User: The target is a flavodoxin-like domain-containing protein from Candidatus Paceibacterota: MTVSIIYATYSNSTTMASEVLKQALEAAGHAVSMSMAYEATPEMLKPADLVVLASPSWDFNDEEGQPHEDFFAFFEKMPKDVFSGKNCALLGLGDKNYNKFCGAVDVLRNQLEEFGSKITSEPLRLDQYYLNEAQCVEEIKSWAGEIVK
The starting design is a 94-residue minibinder: MSESDRHELENHRRSVAAAAREATRAEREYRQSGHPDSDELRDLIEDIEDFLERLQNALENDSDFDDLDEVRARVRDLFRRFMALREPTGPPPF

Modelled complex:
């Protein structure tokens, strides 16, 4: 399977989580690419069997629990035919101490559904990555097996 | 510096600035309640603000920032220390 991981990050924790996912998928024999949402192009996504969107949650434009702002530009520049019928998965990083834990996942899910994508796995929501790295790594490895089924 | 490096440094600046605001708020609350970690949190705030100034200067001067791996390690260190000093109901990660 060809997997494209599209991510954005403020403090590098989403990059680290995405690298763990990439390595787990490659160990299972999949071809995996990682690209920042800032740099992603339709040509990078078209050949992928699965597109993973990975984002932290952040307050943006007076709204809690938003995805990294690069994802708003990402969806504006991507033609809908790239995502129509595309299999997608969602990885969120957040903090359970907030009301909208990993709210970015919900926003990105709505965007993907509007573009006609298929979200075939339960999204993964990671809590406090820098305090829980070992636990988060194990969750990512388990989830990697689920999203490729 | 490259556009990609500038983009990454801007993301770090935003996250470190948010950590500074949250840590300052937490330290004020800790000091008012007599929390035993208030002095350690204050020391962390100084480290965060020093690093934030360095990031802002690099971005303003369009200076080459030769070691992004060092920046990434510093950000990770500051966030780990910040989250460890907050009680389980602490600020959002970024």
């Amino acid at each position: 399977m060809t997997v494209s991981i599209i991510y954005a990050t403020y403090s590098n924790s989403t990059t680290m989580a995405s690298e763990v996912l990439k390595q787990a998928l490659e160990a299972a024999g999949h071809a995996v690419s990682m690209s920042m949402a800032y740099e992603a192009t339709p040509e990078m996504l078209k050949p992928a069997d699965l597109v993973v969107l990975a984002s932290p949650s952040w307050d943006f434009n007076d709204e809690e629990g938003q995805p990294h702002e690069d994802f708003f530009a990402f969806f504006e520049k991507m033609p809908k035919d790239v995502f129509s019928g595309k299999n997608c998965a969602l990885l969120g990083l957040g903090d359970k101490n907030y009301n909208k834990f990993c709210g970015a996942v919900d926003v990105l899910r709505n965007q993907l559904e509007e573009f006609g994508s298929k979200i075939t796995s339960e999204p993964l929501r990671l809590d406090q990555y820098y305090l829980n790295e070992a636990q988060c790594v194990e969750e990512i490895k388990s989830w990697a097996g689920e999203i490729v089924k | 510096m490259s556009e990609s490096d500038r983009h990454e440094l801007e993301n770090h600046r935003r996250s470190v600035a948010a950590a500074a605001r949250e840590a300052t708020r937490a330290e004020r609350e800790y000091r008012q309640s007599g929390h035993p970690d208030s002095d350690e949190l204050r020391d962390l705030i100084e480290d965060i603000e020093d690093f934030l100034e360095r990031l802002q200067n690099a971005l303003e001067n369009d200076s080459d920032f030769d070691d992004l791996d060092e920046v990434r390690a510093r950000v990770r260190d500051l966030f780990r220390r910040f989250m460890a000093l907050r009680e389980p109901t602490g600020p959002p990660p970024f």
How does it sit?

Expert: The binder's first helix lies along target T9 to S11, reaching Y38 and H68 to D70. Its third helix meets target S11, N12, Y130, L131 and E133, and its tail reaches W58, N97 and Y98. All structures and binding effects here are computed, not measured.

User: The first round is F79W+R80D+P88M. F79 rests on target S11 and Y130, R80 on Y130, and P88 grazes N97. Tighter, looser or the same?

Expert: Much looser, by prediction, with no reliable pose. Tryptophan may be too bulky, or aspartate repelled by target E133, but the substitutions can't be separated.

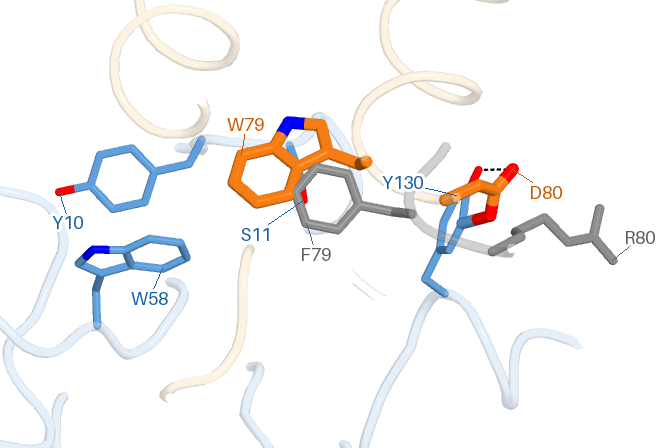
F79W+R80D near target S11 and Y130, with old side chains gray, new ones orange and target residues blue. Here and below, any dashes link polar atoms that lie close in one sampled model; the text goes by what most predictions agree on, which may be fewer bonds.

User: P92 leans on target Y98. True or false: P92M binds less tightly than the working design.

Expert: False; predicted binding is roughly equal. Methionine touches target D95 as well as Y98, while binder R80 leaves Y130, perhaps offsetting the gain.

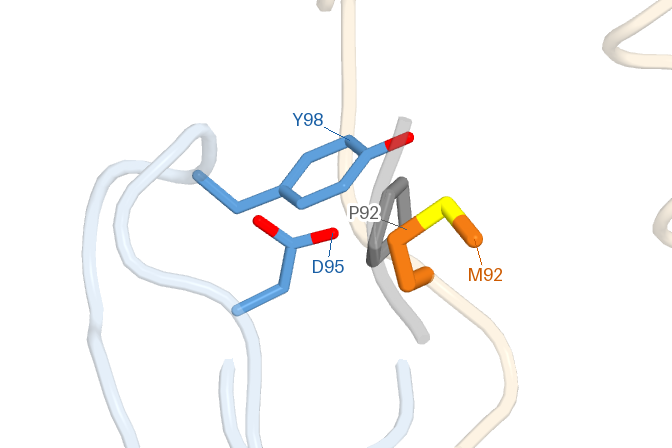
P92M beside target D95 and Y98.

User: S15 hydrogen-bonds to target Y10's backbone and touches S11, R72 meets N12, and E87 brushes N97. How does S15Y+R72Q+E87D change engagement?

Expert: Modelled engagement weakens sharply, leaving no dependable placement. Serine's close approach to the backbone may leave no room for tyrosine, though that substitution isn't isolated.

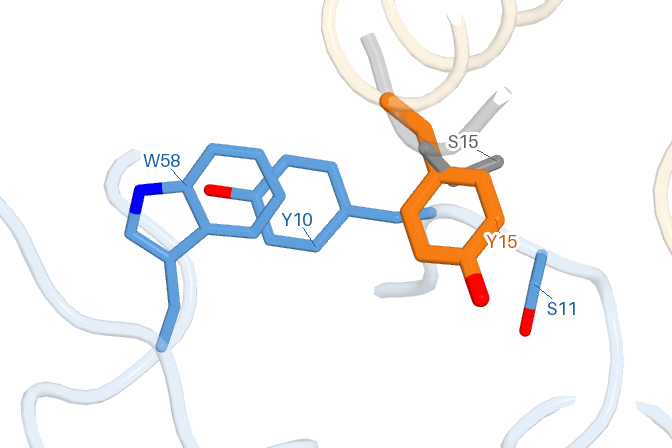
S15Y with target Y10, S11 and W58.

User: E3 skims target Y38, H7 lies against Y38 and hydrogen-bonds to D70, and F94 touches W58. Is E3H+H7F+F94Y harmful or helpful?

Expert: Very harmful, the predictions suggest, and the pose is uncertain. Phenylalanine can't supply histidine's hydrogen bond, which is one possible cause.

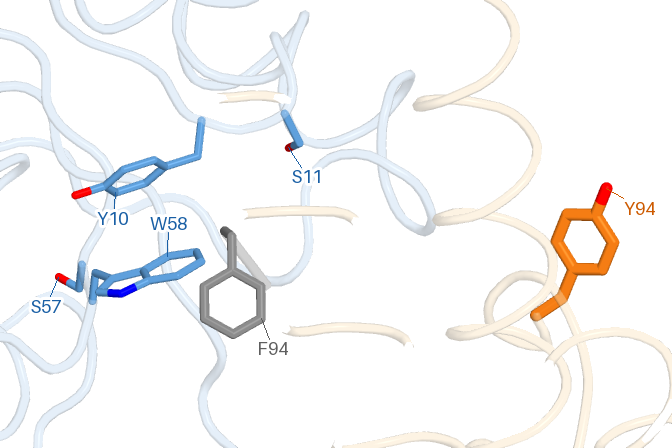
F94Y overlaid on the earlier pose, near target S57 and W58.

User: H12 hydrogen-bonds to target Y10's backbone, R80 contacts Y130, and A84 grazes L131. Would H12R+R80K+A84S strengthen the grip?

Expert: No, predicted binding stays about level, although the pose shifts. R12 meets target M16 and forms a salt bridge with E133, while binder H7 trades Y38 and D70 for E19. K80 and S84 make little or no contact. Gains and losses seem to cancel.

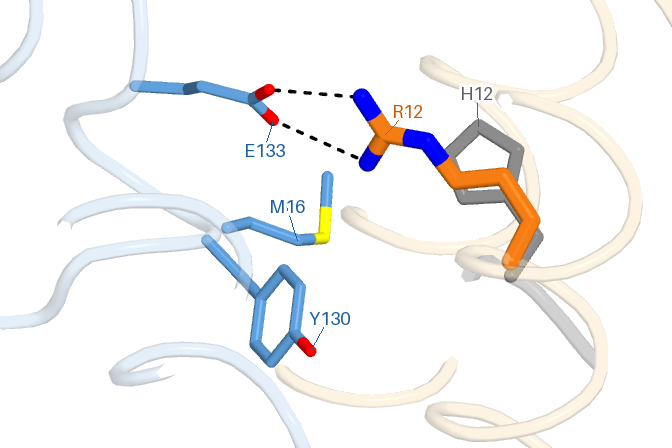
H12R in the new pose, near target M16, Y130 and E133.

User: N11 hydrogen-bonds to target H68 and the T9 backbone, M83 touches L131, and P92 touches Y98. Your verdict on N11T+M83W+P92V?

Expert: Far looser in the prediction, with no convincing pose. Threonine may be too short for asparagine's bonds, or tryptophan too large.

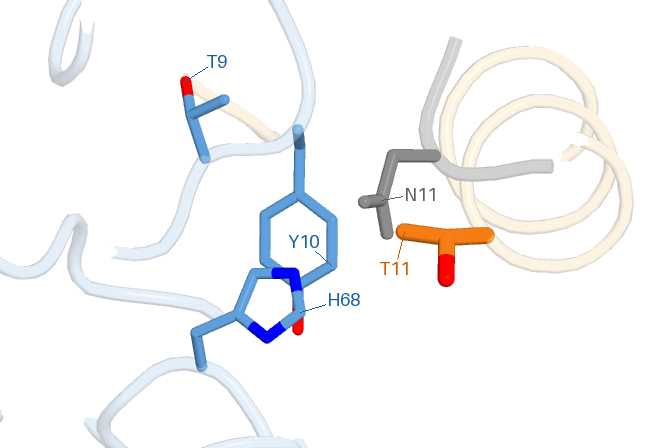
N11T with target T9, Y10 and H68.

User: T89 has a backbone hydrogen bond to target N97, P92 meets Y98, and F94 meets W58. True or false: T89P+P92R+F94I binds less tightly.

Expert: False; computed binding is similar. P89 only brushes target N97, and R92 and I94 find no lasting partner, suggesting these tail contacts contribute little in this design.

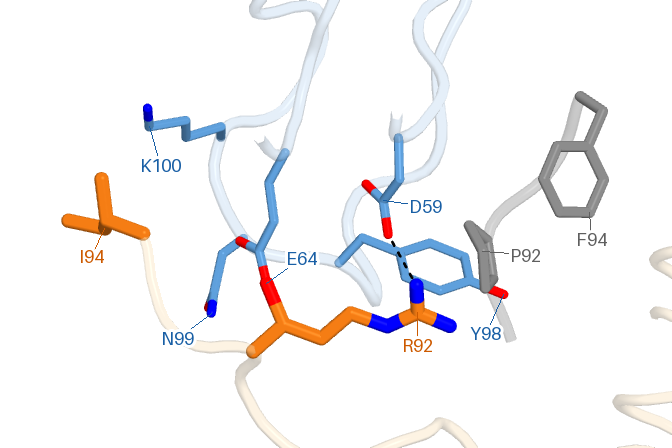
P92R+F94I in the new pose, near target D59, E64 and Y98.

User: H12 bonds to target Y10's backbone, T89 to N97, and P93 has no regular partner. What does H12F+T89P+P93Q do to engagement?

Expert: It strengthens predicted engagement, and this becomes the working design. F12 lies against target S11 and N12, P89 rests on N97, and binder M83 also reaches Q128. Q93 has no steady partner. Close nonpolar contact may outweigh the lost hydrogen bonds, but no substitution earns sole credit.

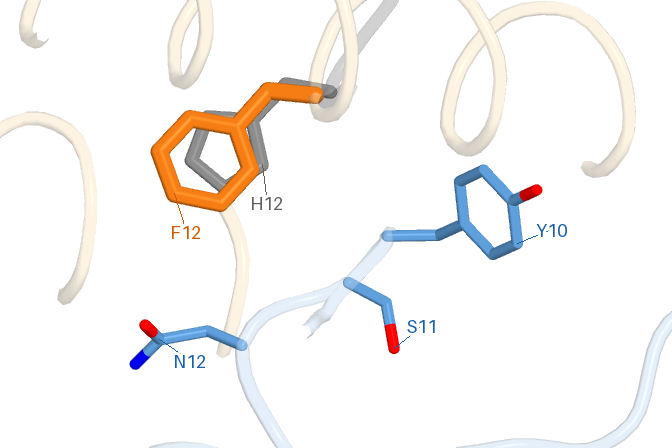
H12F beside target Y10, S11 and N12.

User: H7 still touches target Y38 and bonds to D70. Is H7D harmful or helpful?

Expert: Severely harmful, by prediction, with no trustworthy pose. Aspartate probably both forfeits the ring contact and puts a negative charge against target D70.

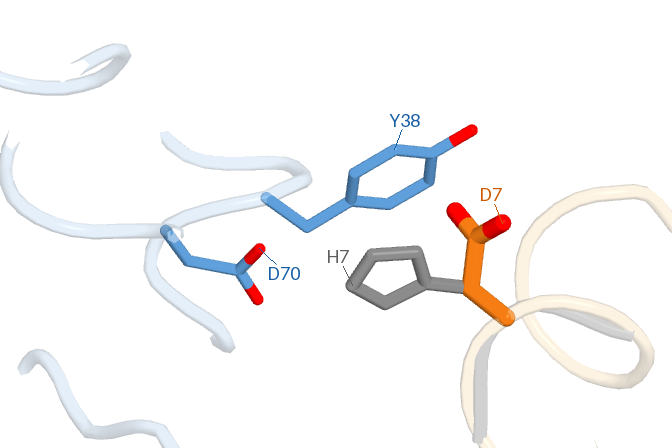
H7D overlaid on the earlier pose, with target Y38 and D70.

User: E3 grazes target Y38, N11 touches Y10 and bonds to H68, and V75 sits on S11. Would E3K+N11D+V75Y tighten the hold?

Expert: No, the modelled hold is much weaker and the placement unreliable. Aspartate lacks asparagine's hydrogen-bond donor and sits near acidic target D70, while tyrosine could crowd S11.

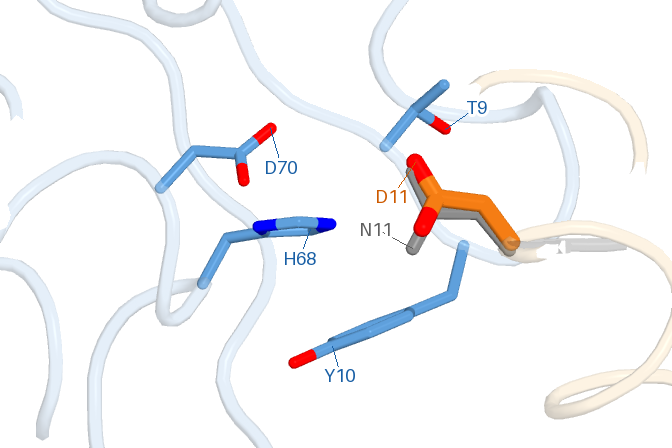
N11D overlaid on the earlier pose, near target T9, H68 and D70.

User: Next is N11S+H35N+R80K. N11 engages target Y10 and H68, H35 has no steady contact, and R80 meets Y130 and pairs with E133. Tighter, looser or the same?

Expert: Predicted to be far looser, again without a credible pose. R80K was tolerated in an earlier combination, so suspicion falls on serine's short reach. Each N11 replacement so far has fared badly, though always alongside other changes.

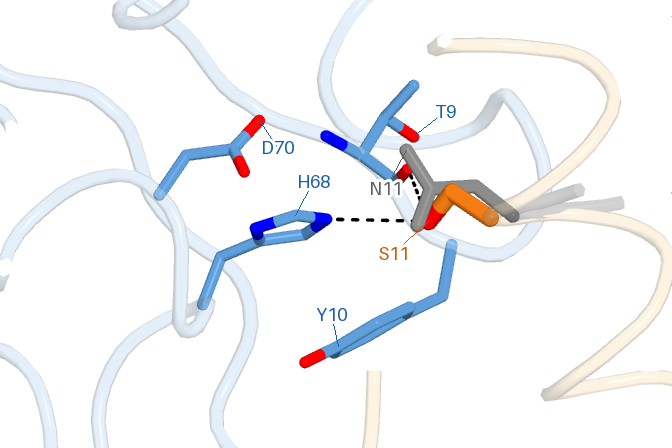
N11S near target T9, Y10 and H68.

User: In the working design, P92 no longer has a steady contact. True or false: P92M now binds less tightly.

Expert: False; it is predicted to bind more tightly and is carried forward. M92 lies against target W58 and F60, and its backbone bonds to Y98. Binder G90 also bonds to Y98, and Q93 reaches S57 and G94. This substitution was neutral before, so its benefit probably depends on the intervening changes, perhaps P89 and Q93 reshaping the tail.

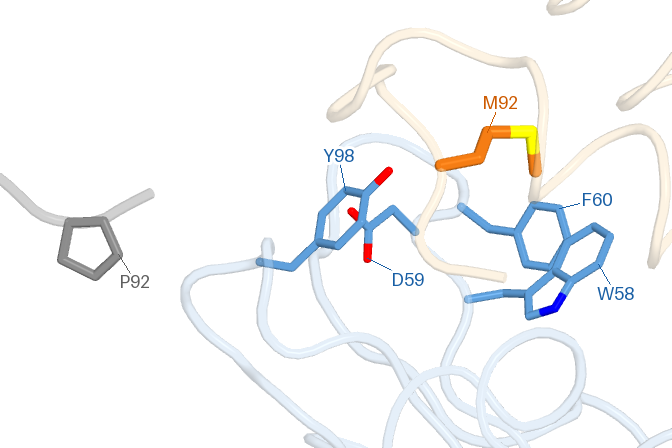
P92M in the new pose, with target W58, F60 and Y98.

User: E3 skims target Y38, F79 rests on S11 and Y130, and R80 contacts Y130 and E133. How does E3P+F79H+R80K affect engagement?

Expert: Computed engagement improves, making this the working design. P3 still skims target Y38, H79 keeps S11 and Y130, and K80 keeps Y130, while binder R76 takes up the E133 salt bridge. Binder N11 regains its bond to target T9, and Q93 gains a backbone bond with D59, though M92 leaves W58. These polar gains may explain it, but which substitution drives them is unclear.

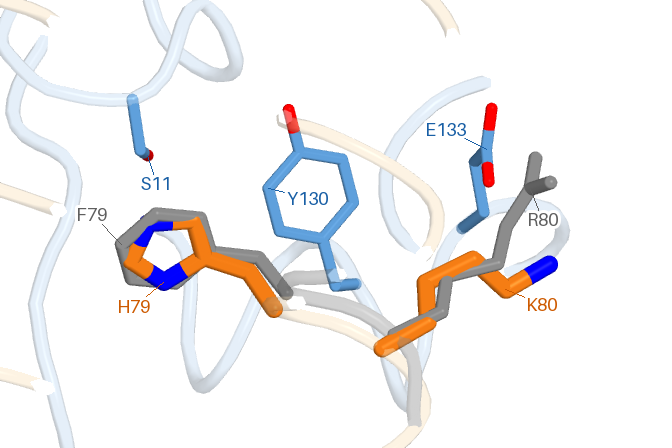
F79H+R80K with target S11, Y130 and E133.

User: L41 and E70 have no steady target contact, and P91 brushes target D59 and Y98. Is L41M+E70T+P91K harmful or helpful?

Expert: Strongly harmful, according to the prediction. M41 and T70 stay clear of the target, K91 merely grazes target N97, and binder Q93 loses its hydrogen bonds to D59. Proline may have braced the tail, though effects on the binder's fold are also possible.

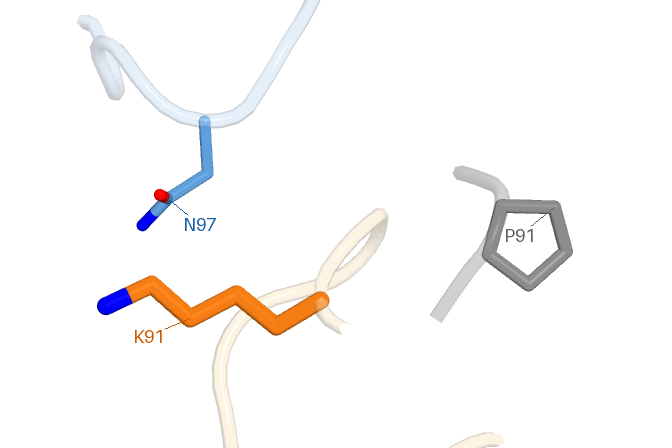
P91K in the new pose, near target N97.

User: H79 touches target S11 and Y130, M83 spans Q128 and L131, and P91 grazes D59 and Y98. Would H79F+M83L+P91K strengthen the grip?

Expert: No, the predicted grip weakens. F79 keeps both partners and K91 forms a backbone bond with target D59, but L83 reaches only L131. Binder S15 also loses target S11 and W58, and P89 loses N97. Leucine's shorter reach or a more flexible tail could be responsible.

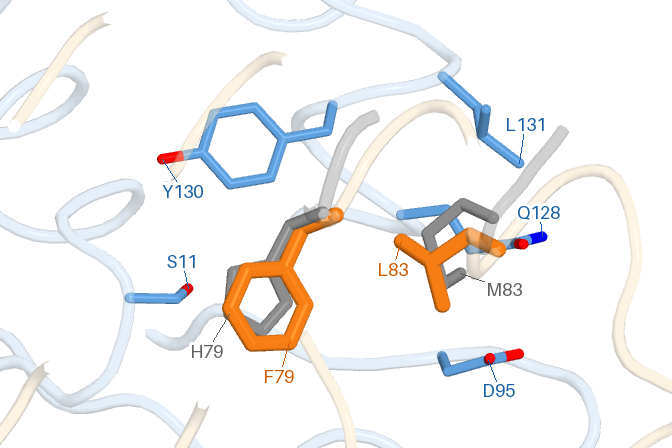
H79F+M83L near target S11, Q128, Y130 and L131.

User: And H79K, replacing the ring that rests on target S11 and Y130: tighter, looser or the same?

Expert: Much looser, by prediction, with no dependable pose. Since histidine and phenylalanine both fit, this spot probably needs a compact ring rather than a flexible, charged chain.

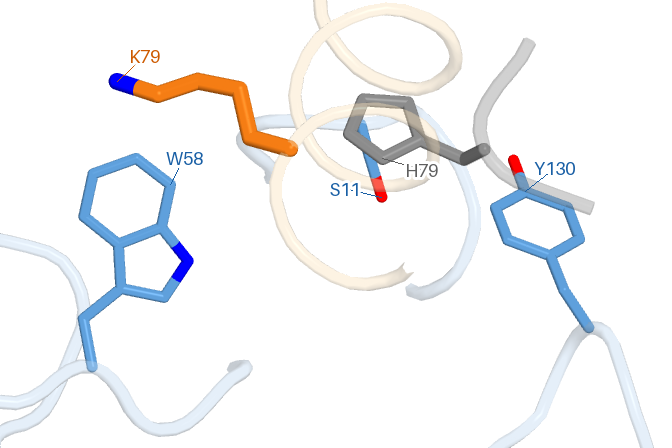
H79K overlaid on the earlier pose, with target S11, W58 and Y130.

User: Which design is best overall?

Expert: The one carrying E3P+H12F+F79H+R80K+T89P+P92M+P93Q, predicted to bind far better than the start, with a confidently modelled interface: MSPSDRHELENFRRSVAAAAREATRAEREYRQSGHPDSDELRDLIEDIEDFLERLQNALENDSDFDDLDEVRARVRDLHKRFMALREPPGPMQF

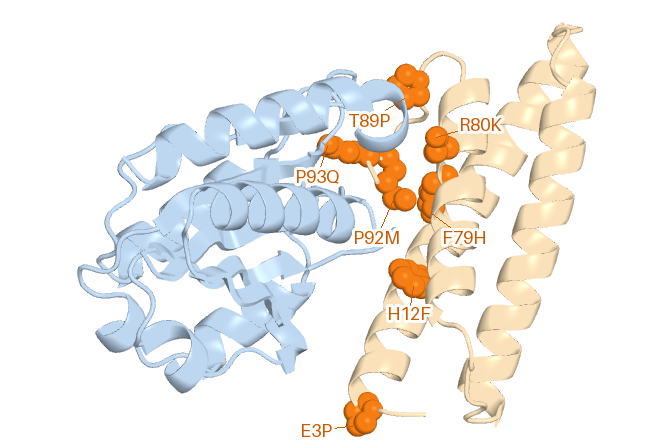
The final complex, with the target pale blue, the binder pale orange and side chains that differ from the start as orange spheres.

User: So what does this target want from a binder?

Expert: On the first helix, the predictions favor hydrogen-bonding side chains: H7 for target D70, N11 for T9 and H68, and a small S15 for the Y10 backbone. Binder R14 pairs with target E69, and F12 covers N12.

On the third helix, they favor a compact ring at 79 against target S11 and Y130, basic R76 for E133, and a long M83 spanning Q128 and L131. In the tail, they favor prolines at 89 and 91, M92 bonding through its backbone to target Y98, and Q93 bonding to D59.

The clearest things to avoid are aspartate at binder position 7 and lysine at 79, each predicted to be very damaging alone. Replacing N11 or P91, or adding bulk at 15, 75, 79 or 83, also looks risky, though that evidence comes only from combined substitutions.